User: My target is a thiol-disulfide isomerase or thioredoxin from Microbulbifer, possibly a single domain of it: MTIIRSVACLWLAAAISACSDGAGELATIDGESIEPSGKVLLVNYWAEWCKPCREEIPELNHLAGGDAGVQVVGVNYDQLPAATIAAQAAKLGIEFPVLAAEPAGRWGQPRPEVLPTTFIIGADGEWRQTLVGPQTEESLRAALKQSRL

My starting binder is this nanobody: QVQLVESGGGLVQAGDSLRLSCAASGRTFSIEVIAWFRQAPGKEREFVAAIEWDDGITYYADSVRGRFTISKDNAKNTVNLRMNSLKSEDTAIYYCAATVAIGTSGGRPTAVEIYWGQGTQVTVSS

The predicted pose of the binder on its target:
Amino acid sequence: MTIIRSVACLWLAAAISACSDGAGELATIDGESIEPSGKVLLVNYWAEWCKPCREEIPELNHLAGGDAGVQVVGVNYDQLPAATIAAQAAKLGIEFPVLAAEPAGRWGQPRPEVLPTTFIIGADGEWRQTLVGPQTEESLRAALKQSRL
Amino acid sequence: QVQLVESGGGLVQAGDSLRLSCAASGRTFSIEVIAWFRQAPGKEREFVAAIEWDDGITYYADSVRGRFTISKDNAKNTVNLRMNSLKSEDTAIYYCAATVAIGTSGGRPTAVEIYWGQGTQVTVSS
Repeated sequence: MTIIRSVACLWLAAAISACSDGAGELATIDGESIEPSGKVLLVNYWAEWCKPCREEIPELNHLAGGDAGVQVVGVNYDQLPAATIAAQAAKLGIEFPVLAAEPAGRWGQPRPEVLPTTFIIGADGEWRQTLVGPQTEESLRAALKQSRL
Repeated sequence: QVQLVESGGGLVQAGDSLRLSCAASGRTFSIEVIAWFRQAPGKEREFVAAIEWDDGITYYADSVRGRFTISKDNAKNTVNLRMNSLKSEDTAIYYCAATVAIGTSGGRPTAVEIYWGQGTQVTVSS
């Protein structure tokens, strides 16, 4: 009887460790990283040449600066080197962190075919919603409420 | 719908020039941007250059700035990429892409959808 209890504990510990590997940190273009768990994450796909992407940036900046429970991150659609992305982000007035690489497949969603596109990721690391087209702070907050966030 | 056809690829020597063309057809009045991307073997598709359809404003990746020139022929609905001083690292499949307005609000697009061409091979031998 004692042997069965010891084996069960080892299996539970291994399972817990395996489950946490998929929620790793997100590297940013400045060489830092973001821990996404515990916060709602907005993943915004943008490109320098995308006019509606550029038009929504002030709204995303304002949301990011005003809500400690929400993390906004940018993803450059062009998949450029980090130094080039940093120069573009500065030129466009992006104030939220920008990822160093596109996190392809991380949330089980295909690469966007429409720009801008914003993923809403729950604090549990799970995809909740995809917002297609430019957003306002009001529409972002409404979408967060619809996703029970 | 927008259809894109690339042409002008081929095999050249380092230091040579090539001109790629992207012919757009279909609902071309909805195009916002035409861009070139490239994909080298074993690499992700990367941005090369773009031009705004109406305004003619251009964008370049740093790796091609000063060597490549993007331009639009309004009469033919074509976008050209003139590639000078070609290097072996320019070897790739070159894709034309168009961003197309999905809808309007007061005559302005609310989002853009990305359409891709089939690609044309450029090979630069040393």

Where does it sit?

Expert: All structures and binding effects here are computed, not measured, and numbering runs sequentially along each chain, without an antibody scheme. The site combines target loops (E48 to C50, Y77 to L80, E113 to P116, G133 and P134) with helical residues P52, R54, E55 and T84.

Binder V33, F47, A50, Y59 and T99 surround target W49. In CDR2, E52 forms salt bridges with target K51 and R54, and D55 with K51. Backbone hydrogen bonds join framework F47 to target D78, and CDR3 residues V112 and I114 to target L115 and E113, respectively.

User: Is Y59N+T99W+V112L predicted to bind more tightly, and so worth synthesizing?

Expert: No, it is predicted to bind far worse than the starting sequence, which remains the working design. In CDR2, Y59 lies against target E48 and W49 and hydrogen-bonds to R54; asparagine loses that bond and only grazes the others. In CDR3, W99 reaches beyond target W49 to Y77 and E113 through L115, while L112 keeps its backbone bond but leans toward W49 and C50. Binder F47 loses its hold on target W49 and its bond to D78. Crowding may contribute, but no edit can be singled out.

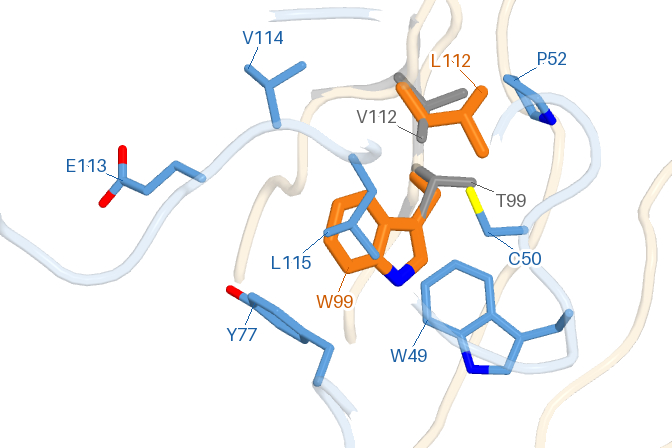
Binder V112L and T99W near target W49, C50, P52, Y77 and E113 to L115, with old side chains gray, new ones orange and target residues blue. These views use one predicted model apiece and draw its polar contacts as dashes; the description keeps to bonds found in a majority of the models.

User: Would you expect V33F+D55S+T99P to destabilise the complex?

Expert: Yes, it is likely to be greatly destabilised, so the working design stays. Binder V33 in CDR1 and T99 both touch target W49, and D55 pairs with target K51. The mutant has no reliable modelled placement, so its contacts are unknown. Phenylalanine adds bulk, serine removes a charge and proline constrains the backbone; any could matter.

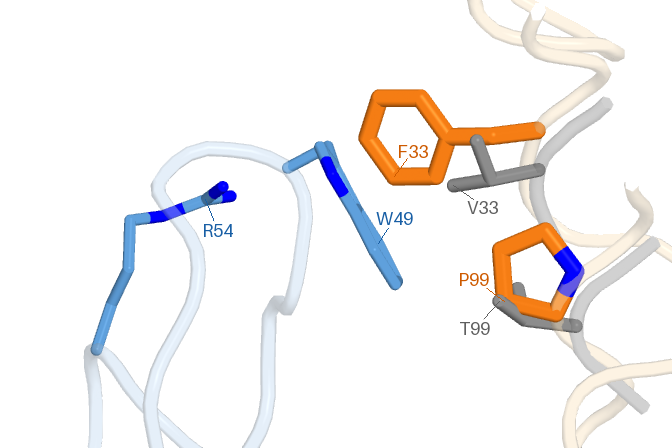
Binder V33F and T99P with target W49 and R54.

User: True or false: with P109I+A111G, the binder is no longer predicted to bind as well as the working design.

Expert: False; predicted binding is about the same, and the edits are not kept. Both lie in CDR3. P109 has no stable contact, while isoleucine brushes target P52 and P134. Glycine, like A111, skims target P52, V114, L115, G133 and P134, and adds a faint touch on P116. Binder E52 loses its salt bridge with target K51.

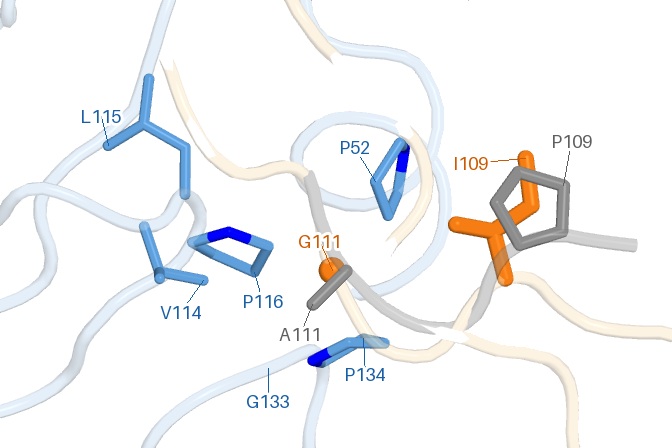
Binder A111G and P109I near target P52, V114 to P116, G133 and P134.

User: Determine whether predicted binding rises after I102L+P109I+A111G.

Expert: Yes, predicted binding rises sharply, and this becomes the working design. It differs from the previous mutant only by I102L in CDR3, so that edit makes the difference, at least alongside the other two. The contacts don't explain why: both side chains rest on target V114, binder I109 and G111 touch lightly as before, and both binder E52 and D55 lose their bridges to target K51. Leucine branches farther from the backbone than isoleucine, which may suit this loop.

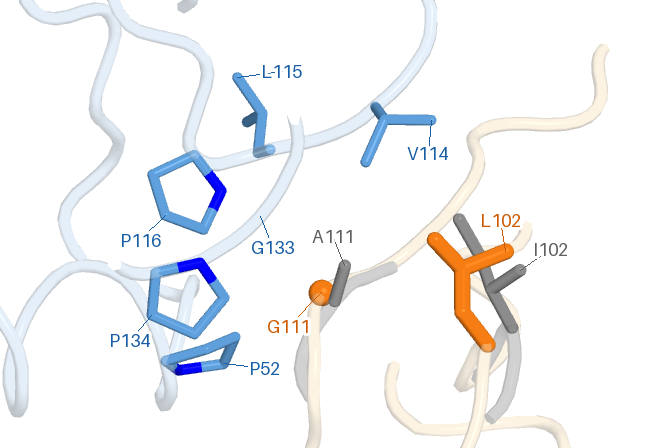
Binder A111G and I102L near target P52, V114 to P116, G133 and P134.

User: Does R108L bring about stronger predicted binding than the working design's?

Expert: No, predicted binding weakens, so R108 stays. This CDR3 residue only grazes target E55, as does leucine. A positive charge near that glutamate plausibly helps even without a steady salt bridge.

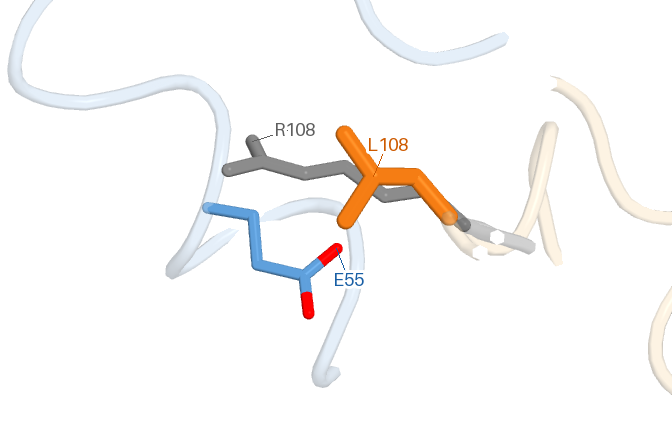
Binder R108L beside target E55.

User: Verdict on T110S+E113Y?

Expert: Strongly detrimental in the prediction, and not adopted. In CDR3, T110 skims target G133 and P134, and binder E113 lies against target V114. Serine removes a methyl group and tyrosine swaps a charge for a large ring. The mutant cannot be placed with confidence, so the cause is unresolved.

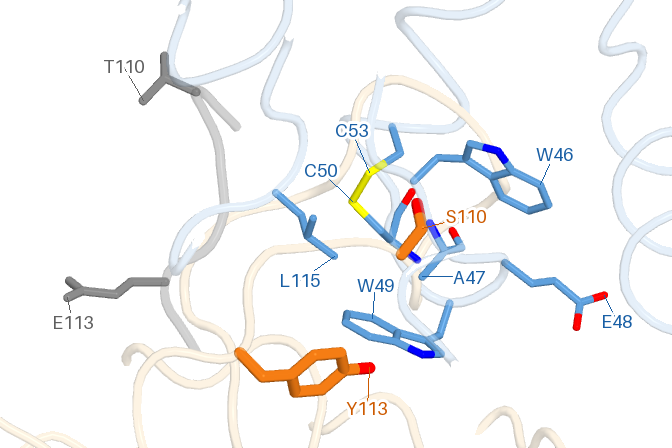
Binder E113Y and T110S, overlaid on the earlier design's pose, with target W46 to C50, C53 and L115.

User: Is Y59R+I109N+V112L worth making if my goal is higher predicted affinity?

Expert: No, it is predicted to bind far worse, and the working design stands. The edits replace the ring against target E48 and W49, make the side chain near target P52 and P134 polar, and lengthen the one against target P52 and L115. No dependable pose emerges. The first mutant also replaces Y59 and carries V112L, which casts suspicion on both without separating them.

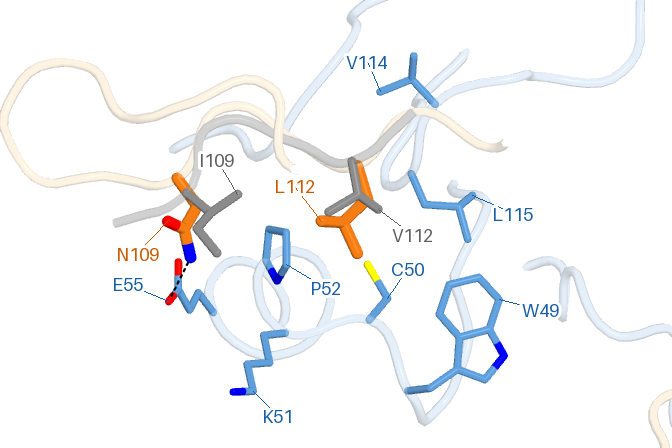
Binder V112L and I109N near target W49 to P52, E55, V114 and L115.

User: Would you expect G111N+V112I+I114Y to destabilise the complex?

Expert: Yes, a large destabilisation is predicted, so none is kept. Binder N111 presses on target V114 where glycine only skimmed the surface, and I112 adds target C50 to valine's contacts. Y114 keeps isoleucine's contacts with target Y77 and L115, reaches W49 and hydrogen-bonds to D78. However, its backbone bond to target E113 disappears, as does binder F47's to D78. The added bulk may gain side-chain contact at the expense of backbone pairing.

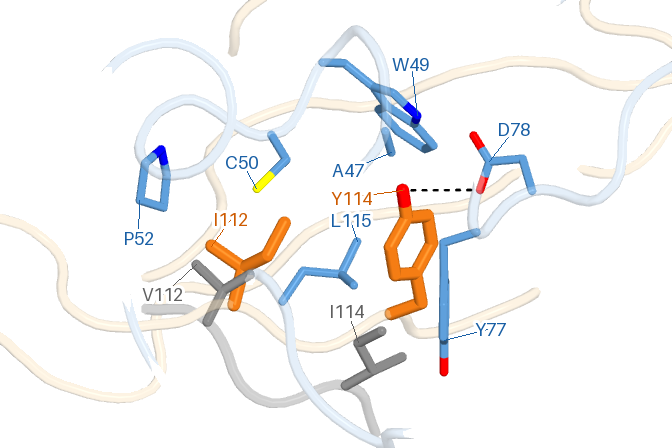
Binder I114Y and V112I near target A47, W49, C50, P52, Y77, D78 and L115.

User: True or false: with G56L+I109P, the binder no longer matches the working design.

Expert: True, it is predicted to bind much less well and is set aside. Position 56 in CDR2 has no lasting target contact as either residue. The restored P109 brushes target E55 and P134, rather than P52 and P134. These small differences don't explain the drop; losing a flexible glycine or regaining a rigid proline could alter either loop.

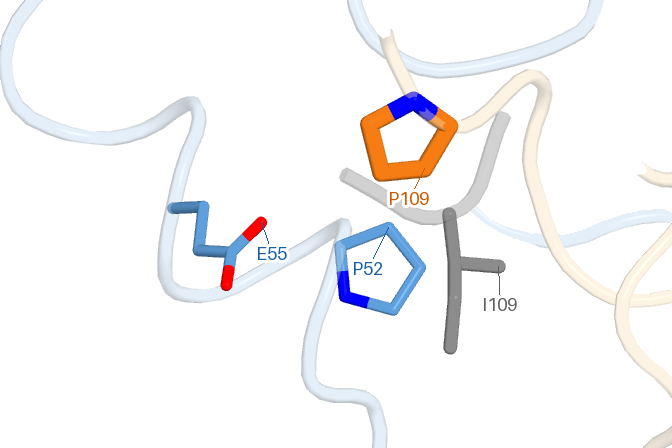
Binder I109P near target P52 and E55.

User: Determine whether predicted binding rises after T99I+R108F+I114S.

Expert: No, predicted binding falls steeply, and the working design is unchanged. Binder I99 extends from target W49 to C50 and P52, and F108 settles against target E55. S114 touches target V114 but gives up Y77, L115 and the backbone bond to target E113. The whole binder shifts: E32 bridges to target K51 and E44 bonds to Q79, while F47 loses its bond to D78 and D62 its bond to T84. The new contacts apparently cannot replace the original anchors.

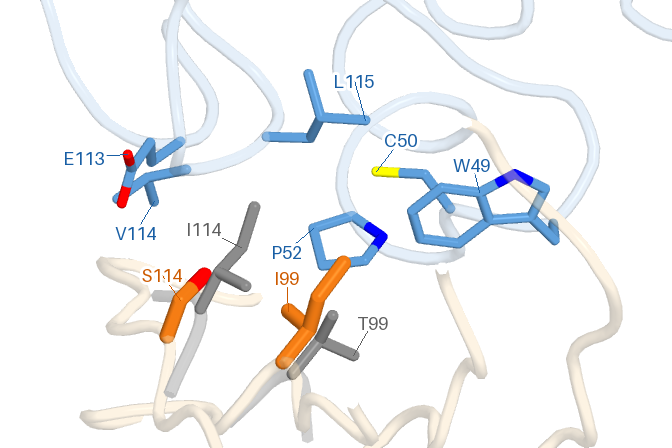
Binder I114S and T99I, with the old binder overlaid on the new pose, near target W49, C50, P52 and E113 to L115.

User: Is L102I+G111F expected to bring about stronger binding?

Expert: No, binding is predicted to weaken greatly, so both edits are dropped. L102I undoes the helpful leucine against target V114, and G111F puts a ring where the loop passes close to target V114 through P116. Either could hurt, and the modelled arrangement is too uncertain to show new contacts.

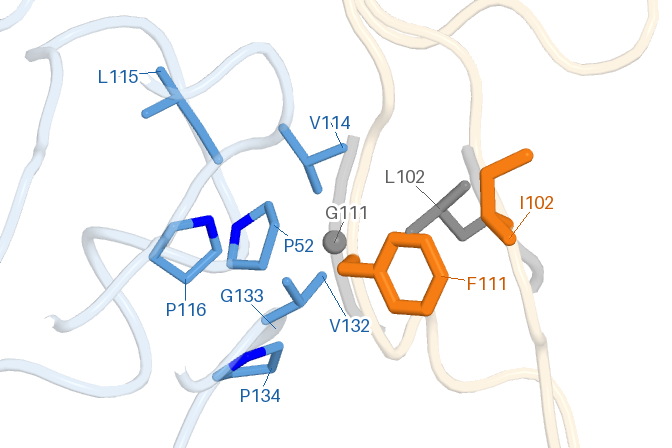
Binder G111F and L102I near target P52, V114 to P116 and V132 to P134.

User: Verdict on E113R?

Expert: Beneficial in the prediction, and it joins the working design. In the starting complex, binder E113 sits near the target's own E113, an unfavorable pairing of negative charges. Arginine forms a salt bridge with that glutamate while keeping the contact with target V114, which likely explains the gain. Framework W116 also comes to rest on target Y77.

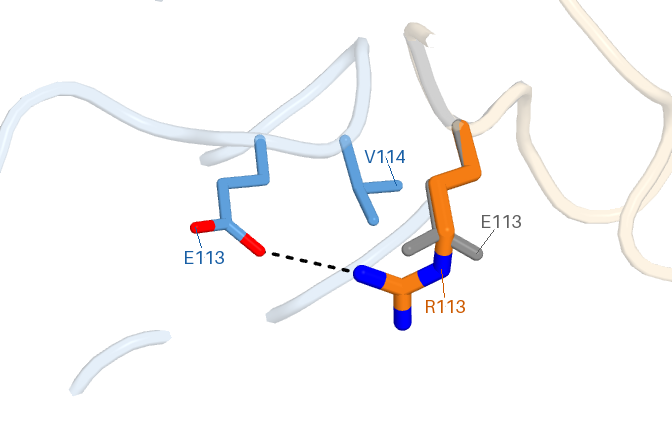
Binder E113R with target E113 and V114.

User: Is F29S+T99A worth synthesizing, judging by its predicted affinity?

Expert: Yes, likely worth it: predicted binding improves, and both edits enter the working design. Position 29 in CDR1 makes no steady contact before or after. A99 touches target W49 as threonine did, and binder I114 gains W49 while losing its side-chain contact with target L115. The smaller alanine may make room around the tryptophan, though an indirect effect of F29S cannot be excluded.

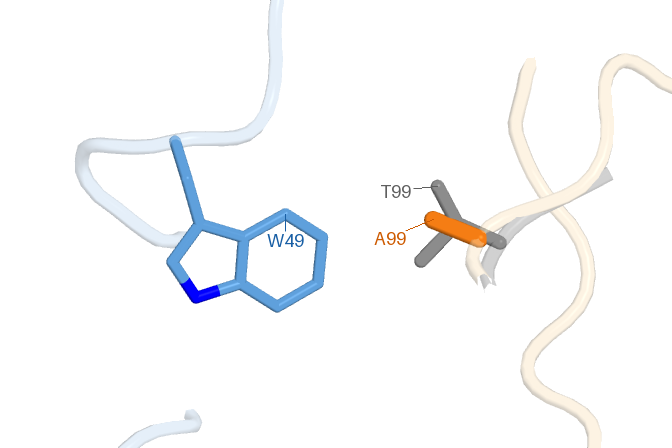
Binder T99A beside target W49.

User: Would you expect G111T to destabilise the complex?

Expert: Yes, severely by the prediction, so glycine stays. Threonine trades glycine's light, broad contact for firmer contact with target V114 and V132. Binder T110 gains target P134, but framework F37 and W116 both lose target Y77. There seems to be little room here, consistent with the asparagine and phenylalanine mutants and with the similar results for alanine and glycine.

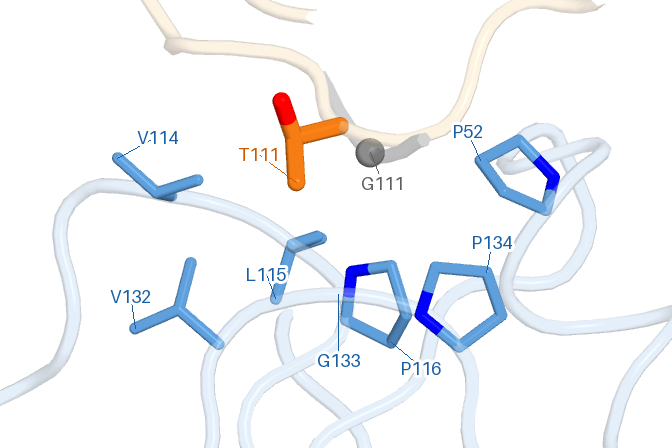
Binder G111T near target P52, V114 to P116 and V132 to P134.

User: True or false: with I114H, the binder is no longer expected to bind as well as the working design.

Expert: True, predicted binding is far weaker, and isoleucine is retained. Histidine keeps target W49 and adds Y77 and L115, but loses the backbone bond to target E113. Binder F47's bond to target D78 also goes, despite new salt bridges from binder E32 to target K51 and R108 to E55. Tyrosine and serine mutants lose the same backbone bonds, suggesting that isoleucine's shape helps seat the binder.

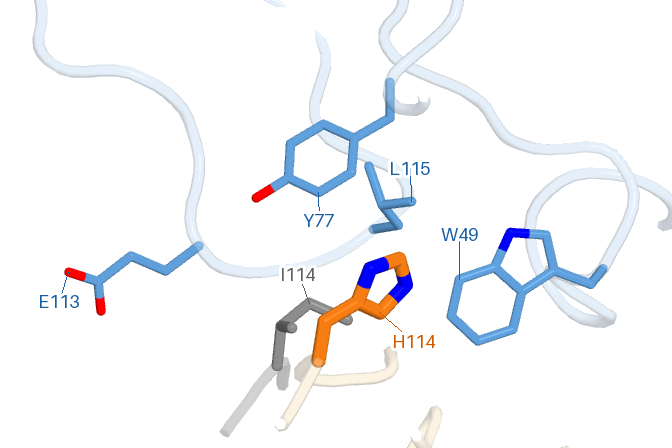
Binder I114H near target W49, Y77, E113 and L115.

User: Determine whether predicted binding rises after A99M+R113Y.

Expert: No, it is predicted to fall a long way, and neither edit is kept. Methionine adds bulk beside target W49, and tyrosine removes the charge that pairs with target E113. With no trustworthy pose, their effects cannot be separated.

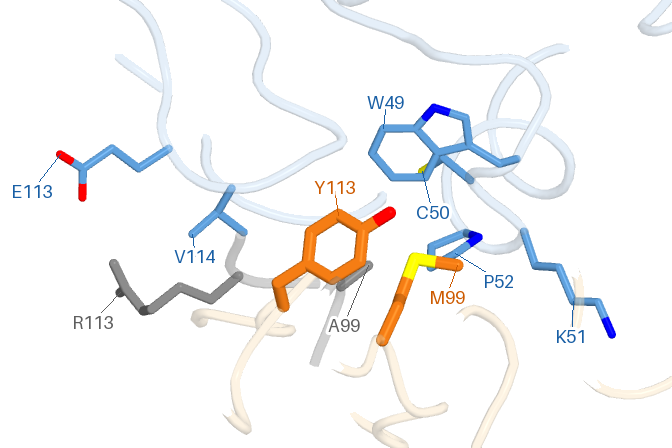
Binder R113Y and A99M near target W49 to P52, E113 and V114.

User: Which design is best overall?

Expert: The one carrying F29S+T99A+I102L+P109I+A111G+E113R, which has a confidently modelled interface and is predicted to bind far better than the start: QVQLVESGGGLVQAGDSLRLSCAASGRTSSIEVIAWFRQAPGKEREFVAAIEWDDGITYYADSVRGRFTISKDNAKNTVNLRMNSLKSEDTAIYYCAAAVALGTSGGRITGVRIYWGQGTQVTVSS

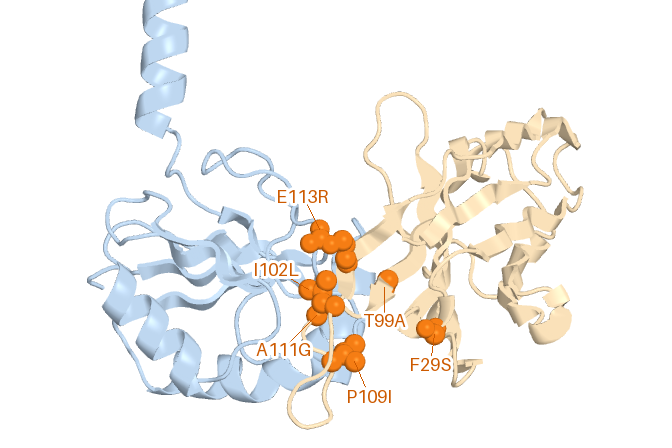
The final complex, with the target pale blue, the binder pale orange and side chains that differ from the start as orange spheres.

User: What does this target want from a binder?

Expert: The predictions favor a snug nonpolar pocket for target W49, built from binder V33, F47, A50, Y59, A99 and I114. They favor intact backbone bonds from binder F47, V112 and I114 to target D78, L115 and E113, with aromatic F37 and W116 against target Y77.

Leucine suits binder position 102 beside target V114, and position 111 should stay tiny. Charges should be complementary: binder R113 facing target E113, R108 near E55, and E52 facing R54. Salt bridges to target K51 appear dispensable.

The predictions argue against enlarging binder position 111, replacing I114 or removing R108's charge. Bulk at 99, tyrosine at 113 and changes to Y59 or V112 also look risky, though they appear only alongside other edits. Extra contacts tend not to help when the backbone pairing is lost.